Shaping a minibinder against TusC

The target is TusC, a subunit of a bacterial sulfurtransferase complex. Its site spans helices, strands and adjoining loops, mixing hydrophobic side chains with polar and charged ones.

Target sequence: MSAEAMKKVLVVMRHAPYGTFYAFEGLQTLLIMGAYELDLGVAFVDDGVYVITRNQNPKALQVKQVAQTFPALPDFEVHRFYVLEDSLKERGLTLDDLVIQPQVIDRAALAALFEEHAAVLPF

Starting binder, 74 residues in three helices: SKEDKKLERLIDLYEKYEEAGDYKKAKETLKKIMILDFKRLHRMAEAMKNPKESKIREIIIKGADENIKKLLNQ

All structures, and all verdicts on how a change affects binding, are computed rather than measured. Each mutant is made from the parent, the best design so far, and compared with it.

We begin with R40Y/M44F in the binder's second helix. R40 forms a salt bridge with target E25, and M44 rests against target F123. The pair is expected to hurt and is set aside. No reliable bound arrangement emerges. Losing the charge pair or crowding the interface with rings could be responsible, but the changes cannot be judged separately.

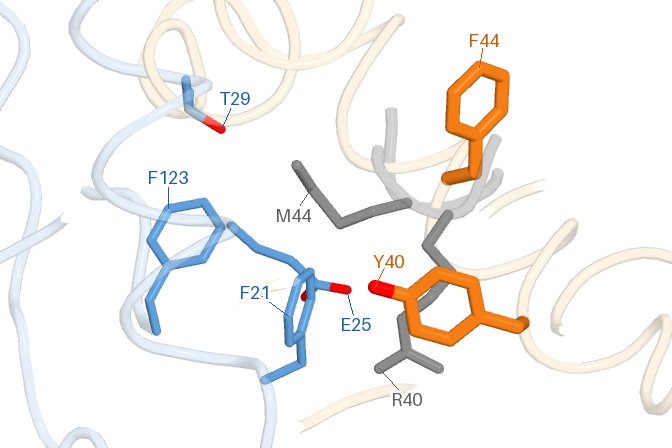
R40Y/M44F laid onto the parent's pose near target F21, E25, T29 and F123, with old side chains gray, new ones orange and target residues blue. In every panel, a dashed line is a polar contact in that particular model; a bond that most other predictions lack is treated as absent in the text.

L30Y, in the same helix, replaces a leucine that touches target L61. The predicted effect is positive, and this mutant becomes the parent. Y30 keeps the L61 contact and adds a hydrogen bond to target Q65, while binder I60 gains contact with target M33. Tyrosine probably suits this spot because its ring covers a hydrophobic neighbor while its hydroxyl reaches a polar one.

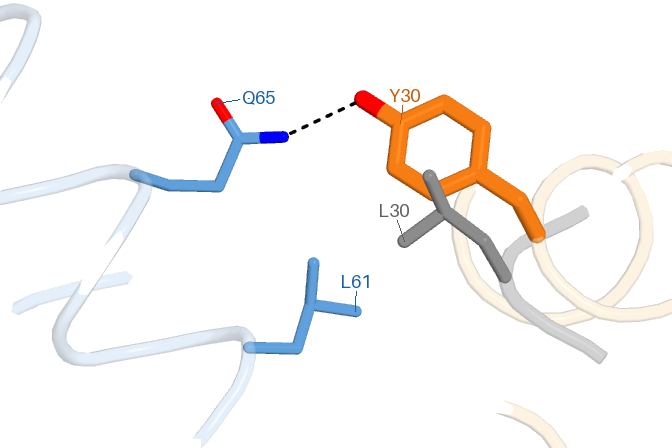
L30Y beside target L61 and Q65.

In the third helix, I59E changes a residue nestled against target M33, Y36 and L38. It is expected to hurt badly, so I59 stays. The binder can no longer be placed with confidence. A likely reason is that glutamate must shed water to enter this largely nonpolar patch, where none of these neighbors offers an opposite charge.

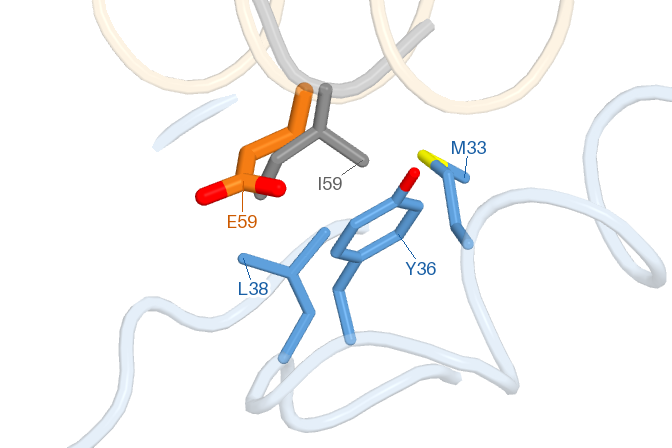
I59E with target M33, Y36 and L38.

E8D/I60Y shortens a first-helix residue touching target F21 and enlarges a third-helix residue lying against target T29 and M33. The predicted effect is strongly negative, and the parent stands. There is no dependable model of the complex. Tyrosine may be too large for the space isoleucine fills, though this mutant alone cannot assign the blame.

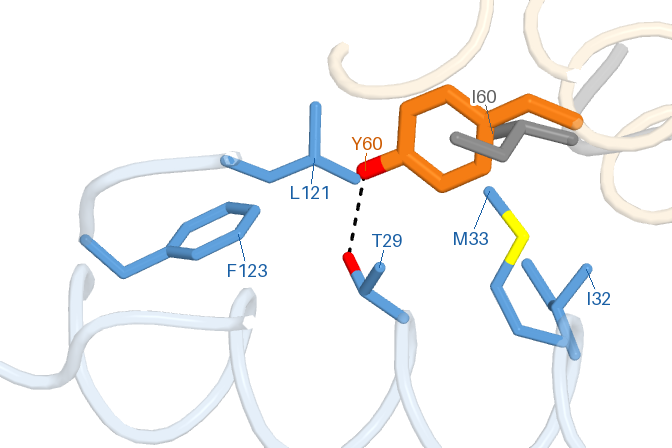
I60Y among target T29, I32, M33, L121 and F123.

K55V replaces a third-helix lysine that only grazes target K7. Predicted binding is about the same, and the change is not kept. V55 settles against K7, while binder E8 loses contact with target F21. Removing a positive charge beside a target lysine sounds useful, but these flexible side chains may already avoid each other easily.

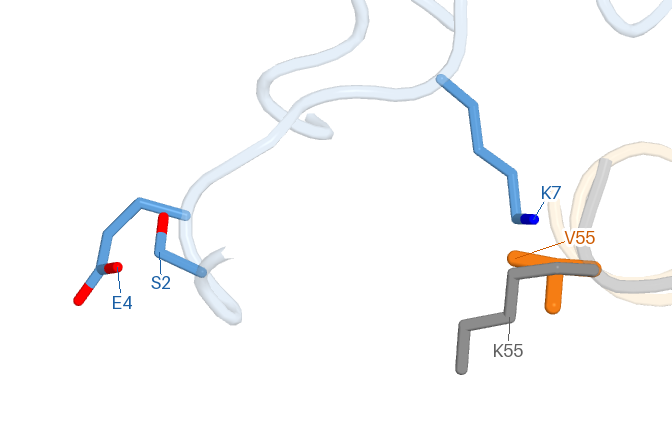
K55V near target S2, E4 and K7.

Y14L, in the first helix, exchanges a ring that leans on target L61 for a smaller side chain. The predicted effect is neutral, so Y14 remains. L14 hardly reaches L61, and binder I11, E15 and I33 also lose their contacts there, while binder L41 picks up target T29. The ring appears dispensable, perhaps because binder Y30 still covers L61.

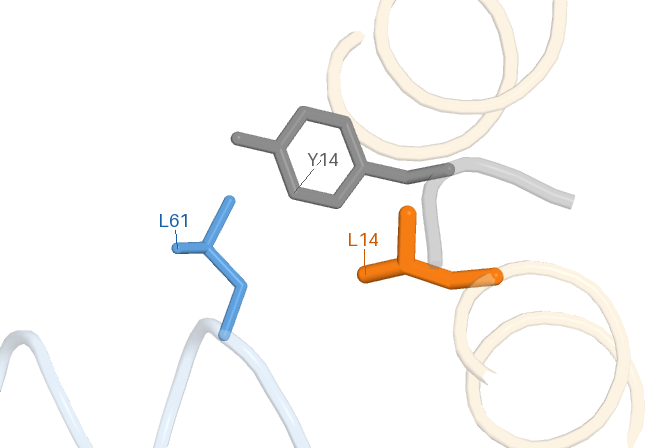
Y14L next to target L61.

R40P puts proline in place of the second-helix arginine that pairs with target E25. This is expected to hurt severely and is discarded. No trustworthy binding geometry is found. Proline cannot make the salt bridge, and it lacks the backbone amide hydrogen that a helix needs, so it may also distort the surrounding interface.

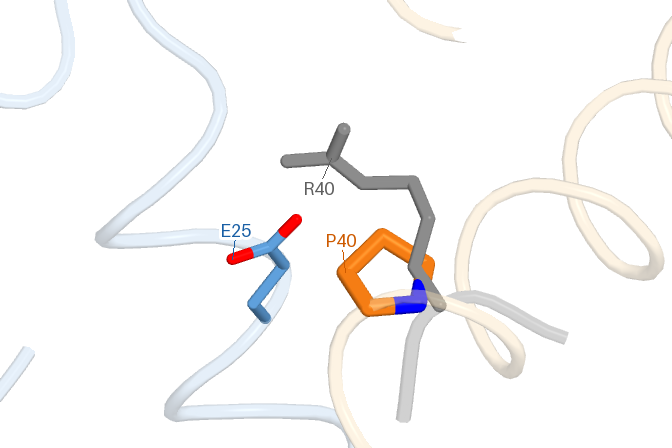
R40P opposite target E25.

I11N/L41I alters the first and second helices together. I11 contacts target F21 and L61, and L41 contacts target E25 and Q28. The pair is expected to help, and both changes pass into the parent. N11 lightly brushes target F21, A60, L61 and Q62, and I41 sits against target E25, as binder D37 now does. Binder E8, E15 and I33 lose contacts. This pattern does not explain the gain, and neither change can claim it alone.

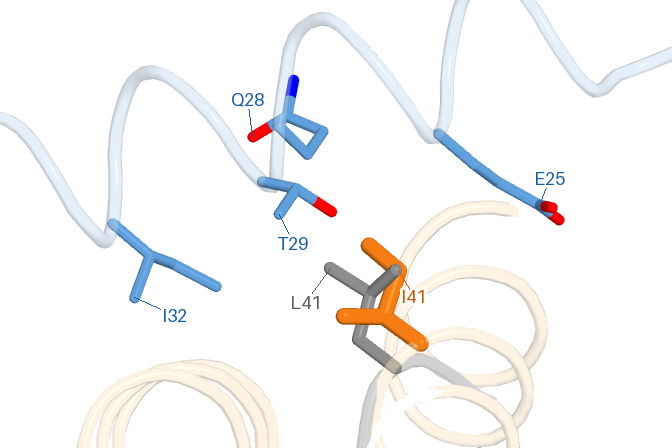
L41I with target E25, Q28, T29 and I32.

L7D/M48I changes a first-helix leucine on target F21 and a loop methionine on target L121. The predicted effect is strongly negative, and neither is retained. D7 still meets F21 but brings its negative charge close to target E25. I48 scarcely reaches L121, and binder I59 loses target L38. Repulsion and looser packing could both contribute.

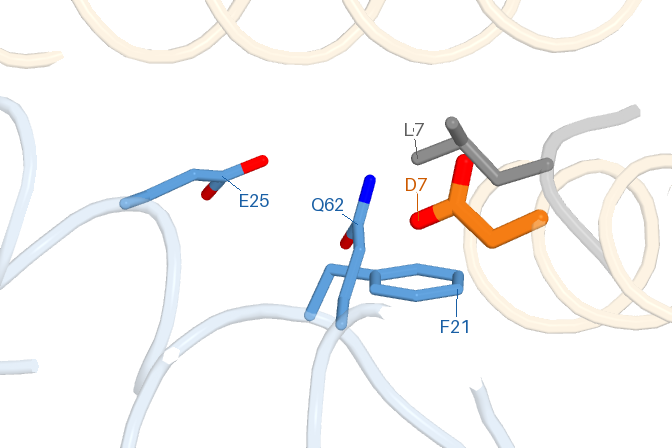
L7D near target F21, E25 and Q62.

D37H replaces a second-helix aspartate that lies against target F24 and the likewise acidic E25. It is expected to help greatly, giving a new parent. H37 contacts target F21, F24, E25 and Q62, hydrogen bonding to E25 and Q62. Binder D4, I33 and K55 gain contacts, while binder Y14 leaves target L61. Histidine plausibly relieves repulsion while supplying a ring that suits both aromatic and polar neighbors.

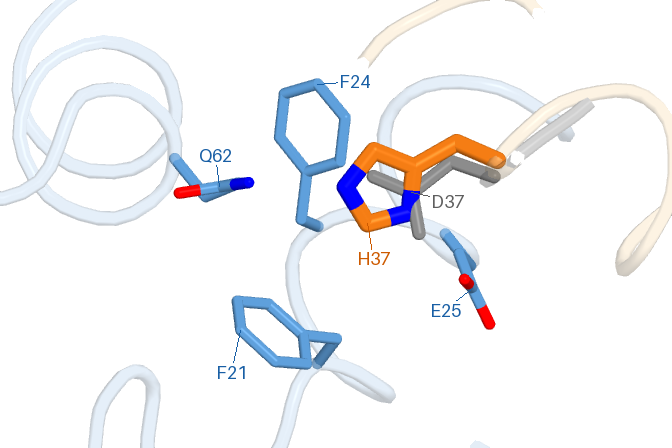
D37H among target F21, F24, E25 and Q62.

In E15S/M34R, the first-helix glutamate being replaced just skims target K59 and A60, and the second-helix methionine rests on target F24. The predicted effect is negative, so the parent is unchanged. Neither new residue holds a steady contact with the target, and binder F38 loses target Q28. Giving up methionine's hydrophobic contact with a ring is a plausible cost, though E15S may share responsibility.

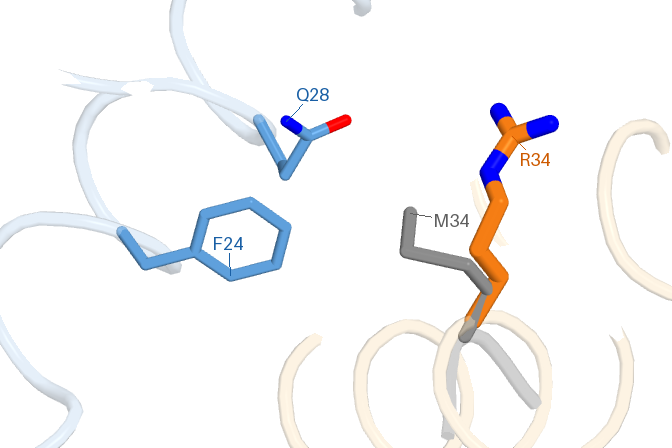
M34R with target F24 and Q28.

I41H changes the second-helix isoleucine that, in this parent, touches target E25 and Q28. It is expected to hurt a great deal, and I41 stays. The prediction settles on no convincing complex. Although both neighbors have polar tips, their stems are hydrocarbon, and an aliphatic side chain may fit against them better than a rigid polar ring.

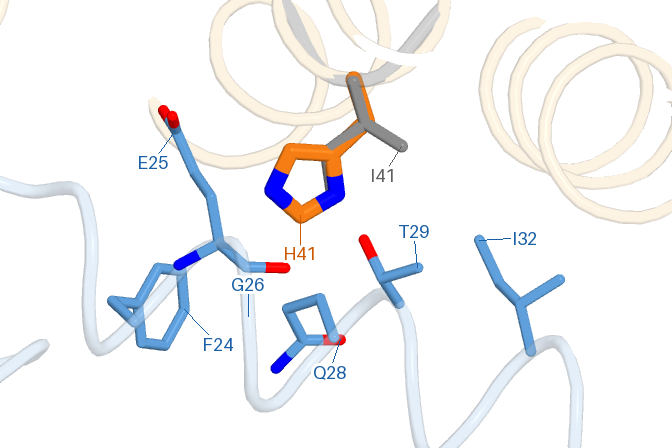
I41H laid onto the parent's pose, with target F24, E25, G26, Q28, T29 and I32.

L7N places a neutral amide where the binder's leucine meets target F21. The predicted effect is negative, and leucine is kept. N7 still touches F21 and adds a hydrogen bond to target Q62, but binder D4 and K55 lose their contacts. As L7D/M48I also hinted, F21 seems to prefer a hydrophobic partner here. A new hydrogen bond need not pay, since it replaces bonds to water.

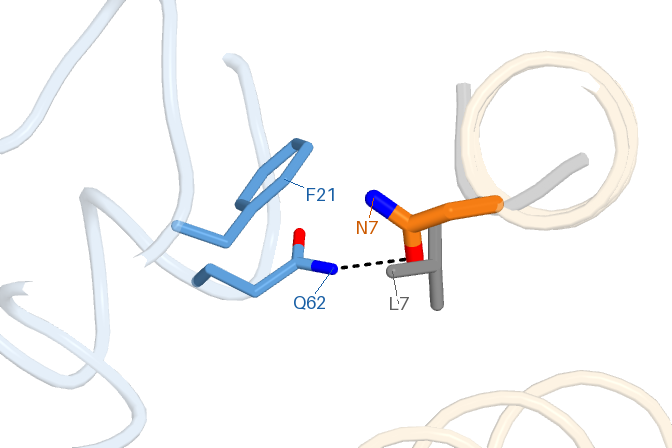
L7N beside target F21 and Q62.

H37Q/F38N changes neighbors in the second helix. H37 touches target F21 and F24 and bonds to E25 and Q62, while F38 covers target Q28 and I32. The pair is expected to hurt and is dropped. Q37 retains only F24, N38 has just a glancing contact with I32, and contacts shift elsewhere, including the loss of binder N11's bond to Q62. The removal of either ring could account for the decline.

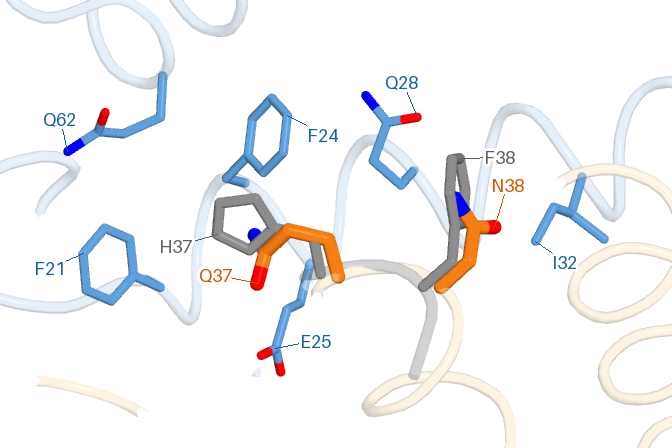
H37Q/F38N with target F21, F24, E25, Q28, I32 and Q62.

H37E changes that same histidine, bonded to target E25 and Q62, on its own. Its predicted effect is negative, so H37 remains. E37 touches target F24 and E25 and still bonds to Q62, but it loses target F21 and the bond to E25, while binder Y14 regains target L61. Both acids tried here rank below histidine, which supports the idea that a negative charge beside E25 is costly.

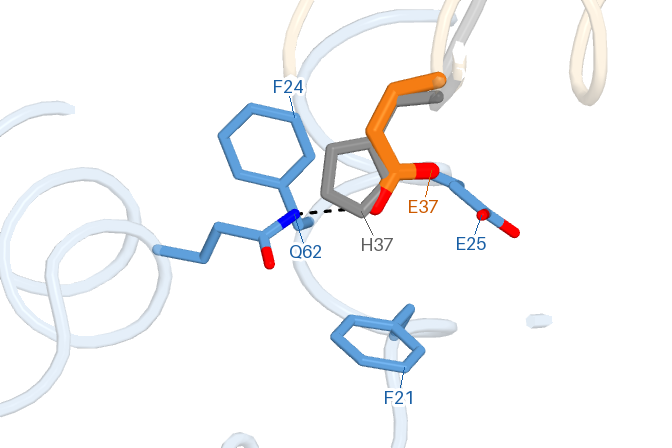
H37E among target F21, F24, E25 and Q62.

E53Y/N67E alters the third helix, where E53 lies against target A119 and N67 is in faint contact with target I32. The mutant is expected to hurt substantially and is not carried forward. Y53 rests on target A118 instead, and E67 remains at the fringe of I32. These modest differences do not explain so large a loss.

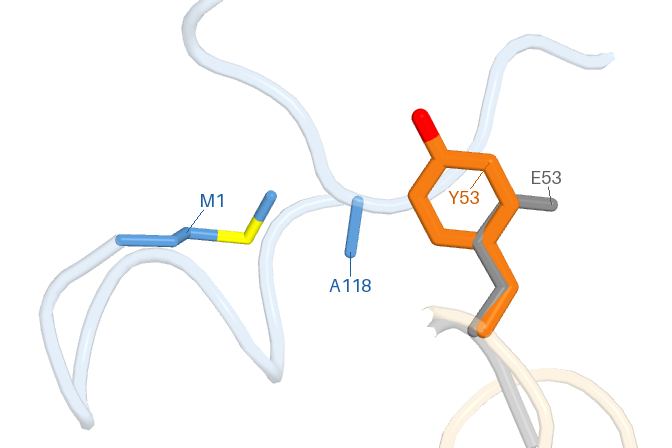
E53Y near target M1 and A118, with the parent laid onto the mutant's pose.

E8D/K62S shortens residues in the first and third helices that only brush target F21 and Y36, respectively. Predicted binding is essentially unchanged, and the parent is retained. D8 and S62 make the same marginal contacts. Since E8D is tolerated here, I60Y becomes the likelier cause of the E8D/I60Y result, although the parents differ.

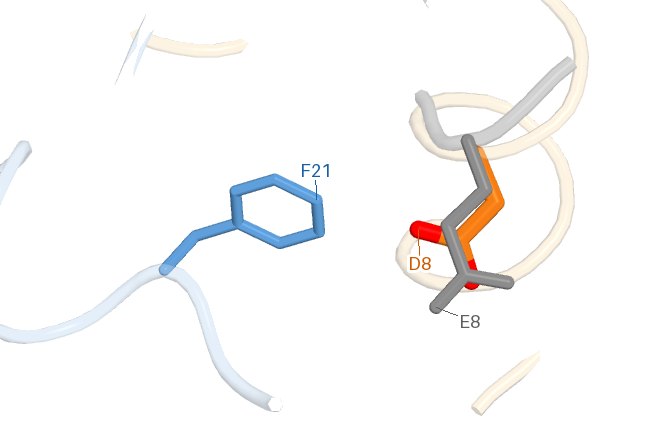
E8D beside target F21.

I60G removes the third-helix side chain that sits against target T29 and M33. The predicted effect is strongly negative, and I60 stays. No bound structure can be assigned reliably. Glycine probably leaves a cavity and makes the helix more flexible. Together with the tyrosine mutant, this suggests a need for a medium-sized hydrophobic residue.

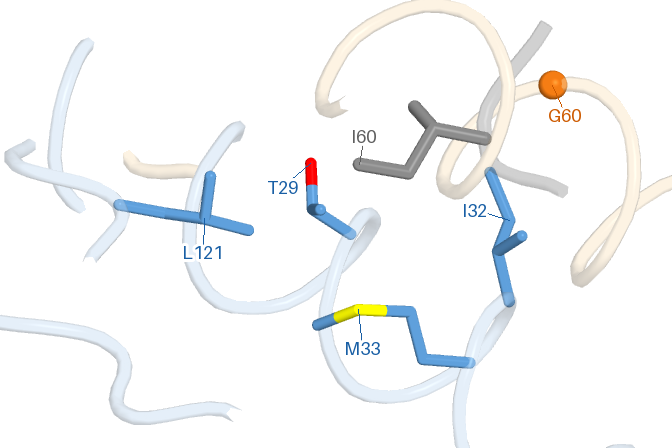
I60G laid onto the parent's pose, with target T29, I32, M33 and L121.

The best design overall carries I11N/L30Y/D37H/L41I. It is predicted to bind far better than the start, and its interface is modelled with confidence.

Final sequence: SKEDKKLERLNDLYEKYEEAGDYKKAKETYKKIMILHFKRIHRMAEAMKNPKESKIREIIIKGADENIKKLLNQ

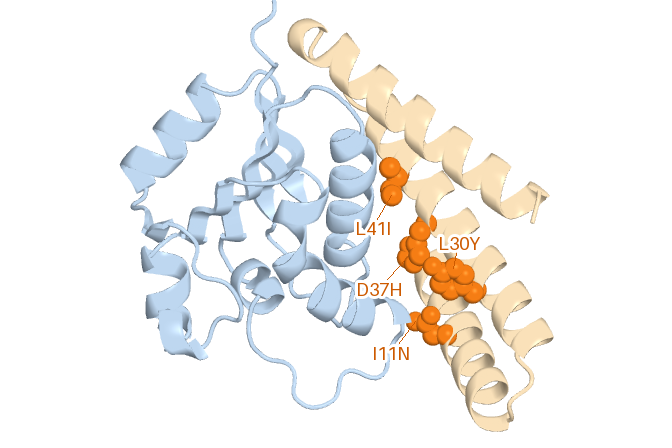
The whole final complex, with the target pale blue, the binder pale orange and side chains that differ from the start as orange spheres.

The predictions favor a binder whose second helix combines packing with polar partners: tyrosine at 30 against target L61 and near Q65, histidine at 37 bonding to target E25 and Q62, and arginine at 40 pairing with E25. They favor an aliphatic residue at 41, although the gain with isoleucine was seen only alongside N11. Hydrophobic side chains are preferred at binder 7, facing target F21, and at 59 and 60, around target M33. Binder M34, F38, M44, M48 and E53 also line the interface and seem worth keeping, on the weaker evidence of paired changes, whereas positions 8, 14, 55 and 62 show some freedom.

The same predictions argue against acids near target E25, charge in the hydrophobic patch facing binder 59, histidine at binder 41, proline within the second helix, and glycine, or probably a bulky ring, at binder 60.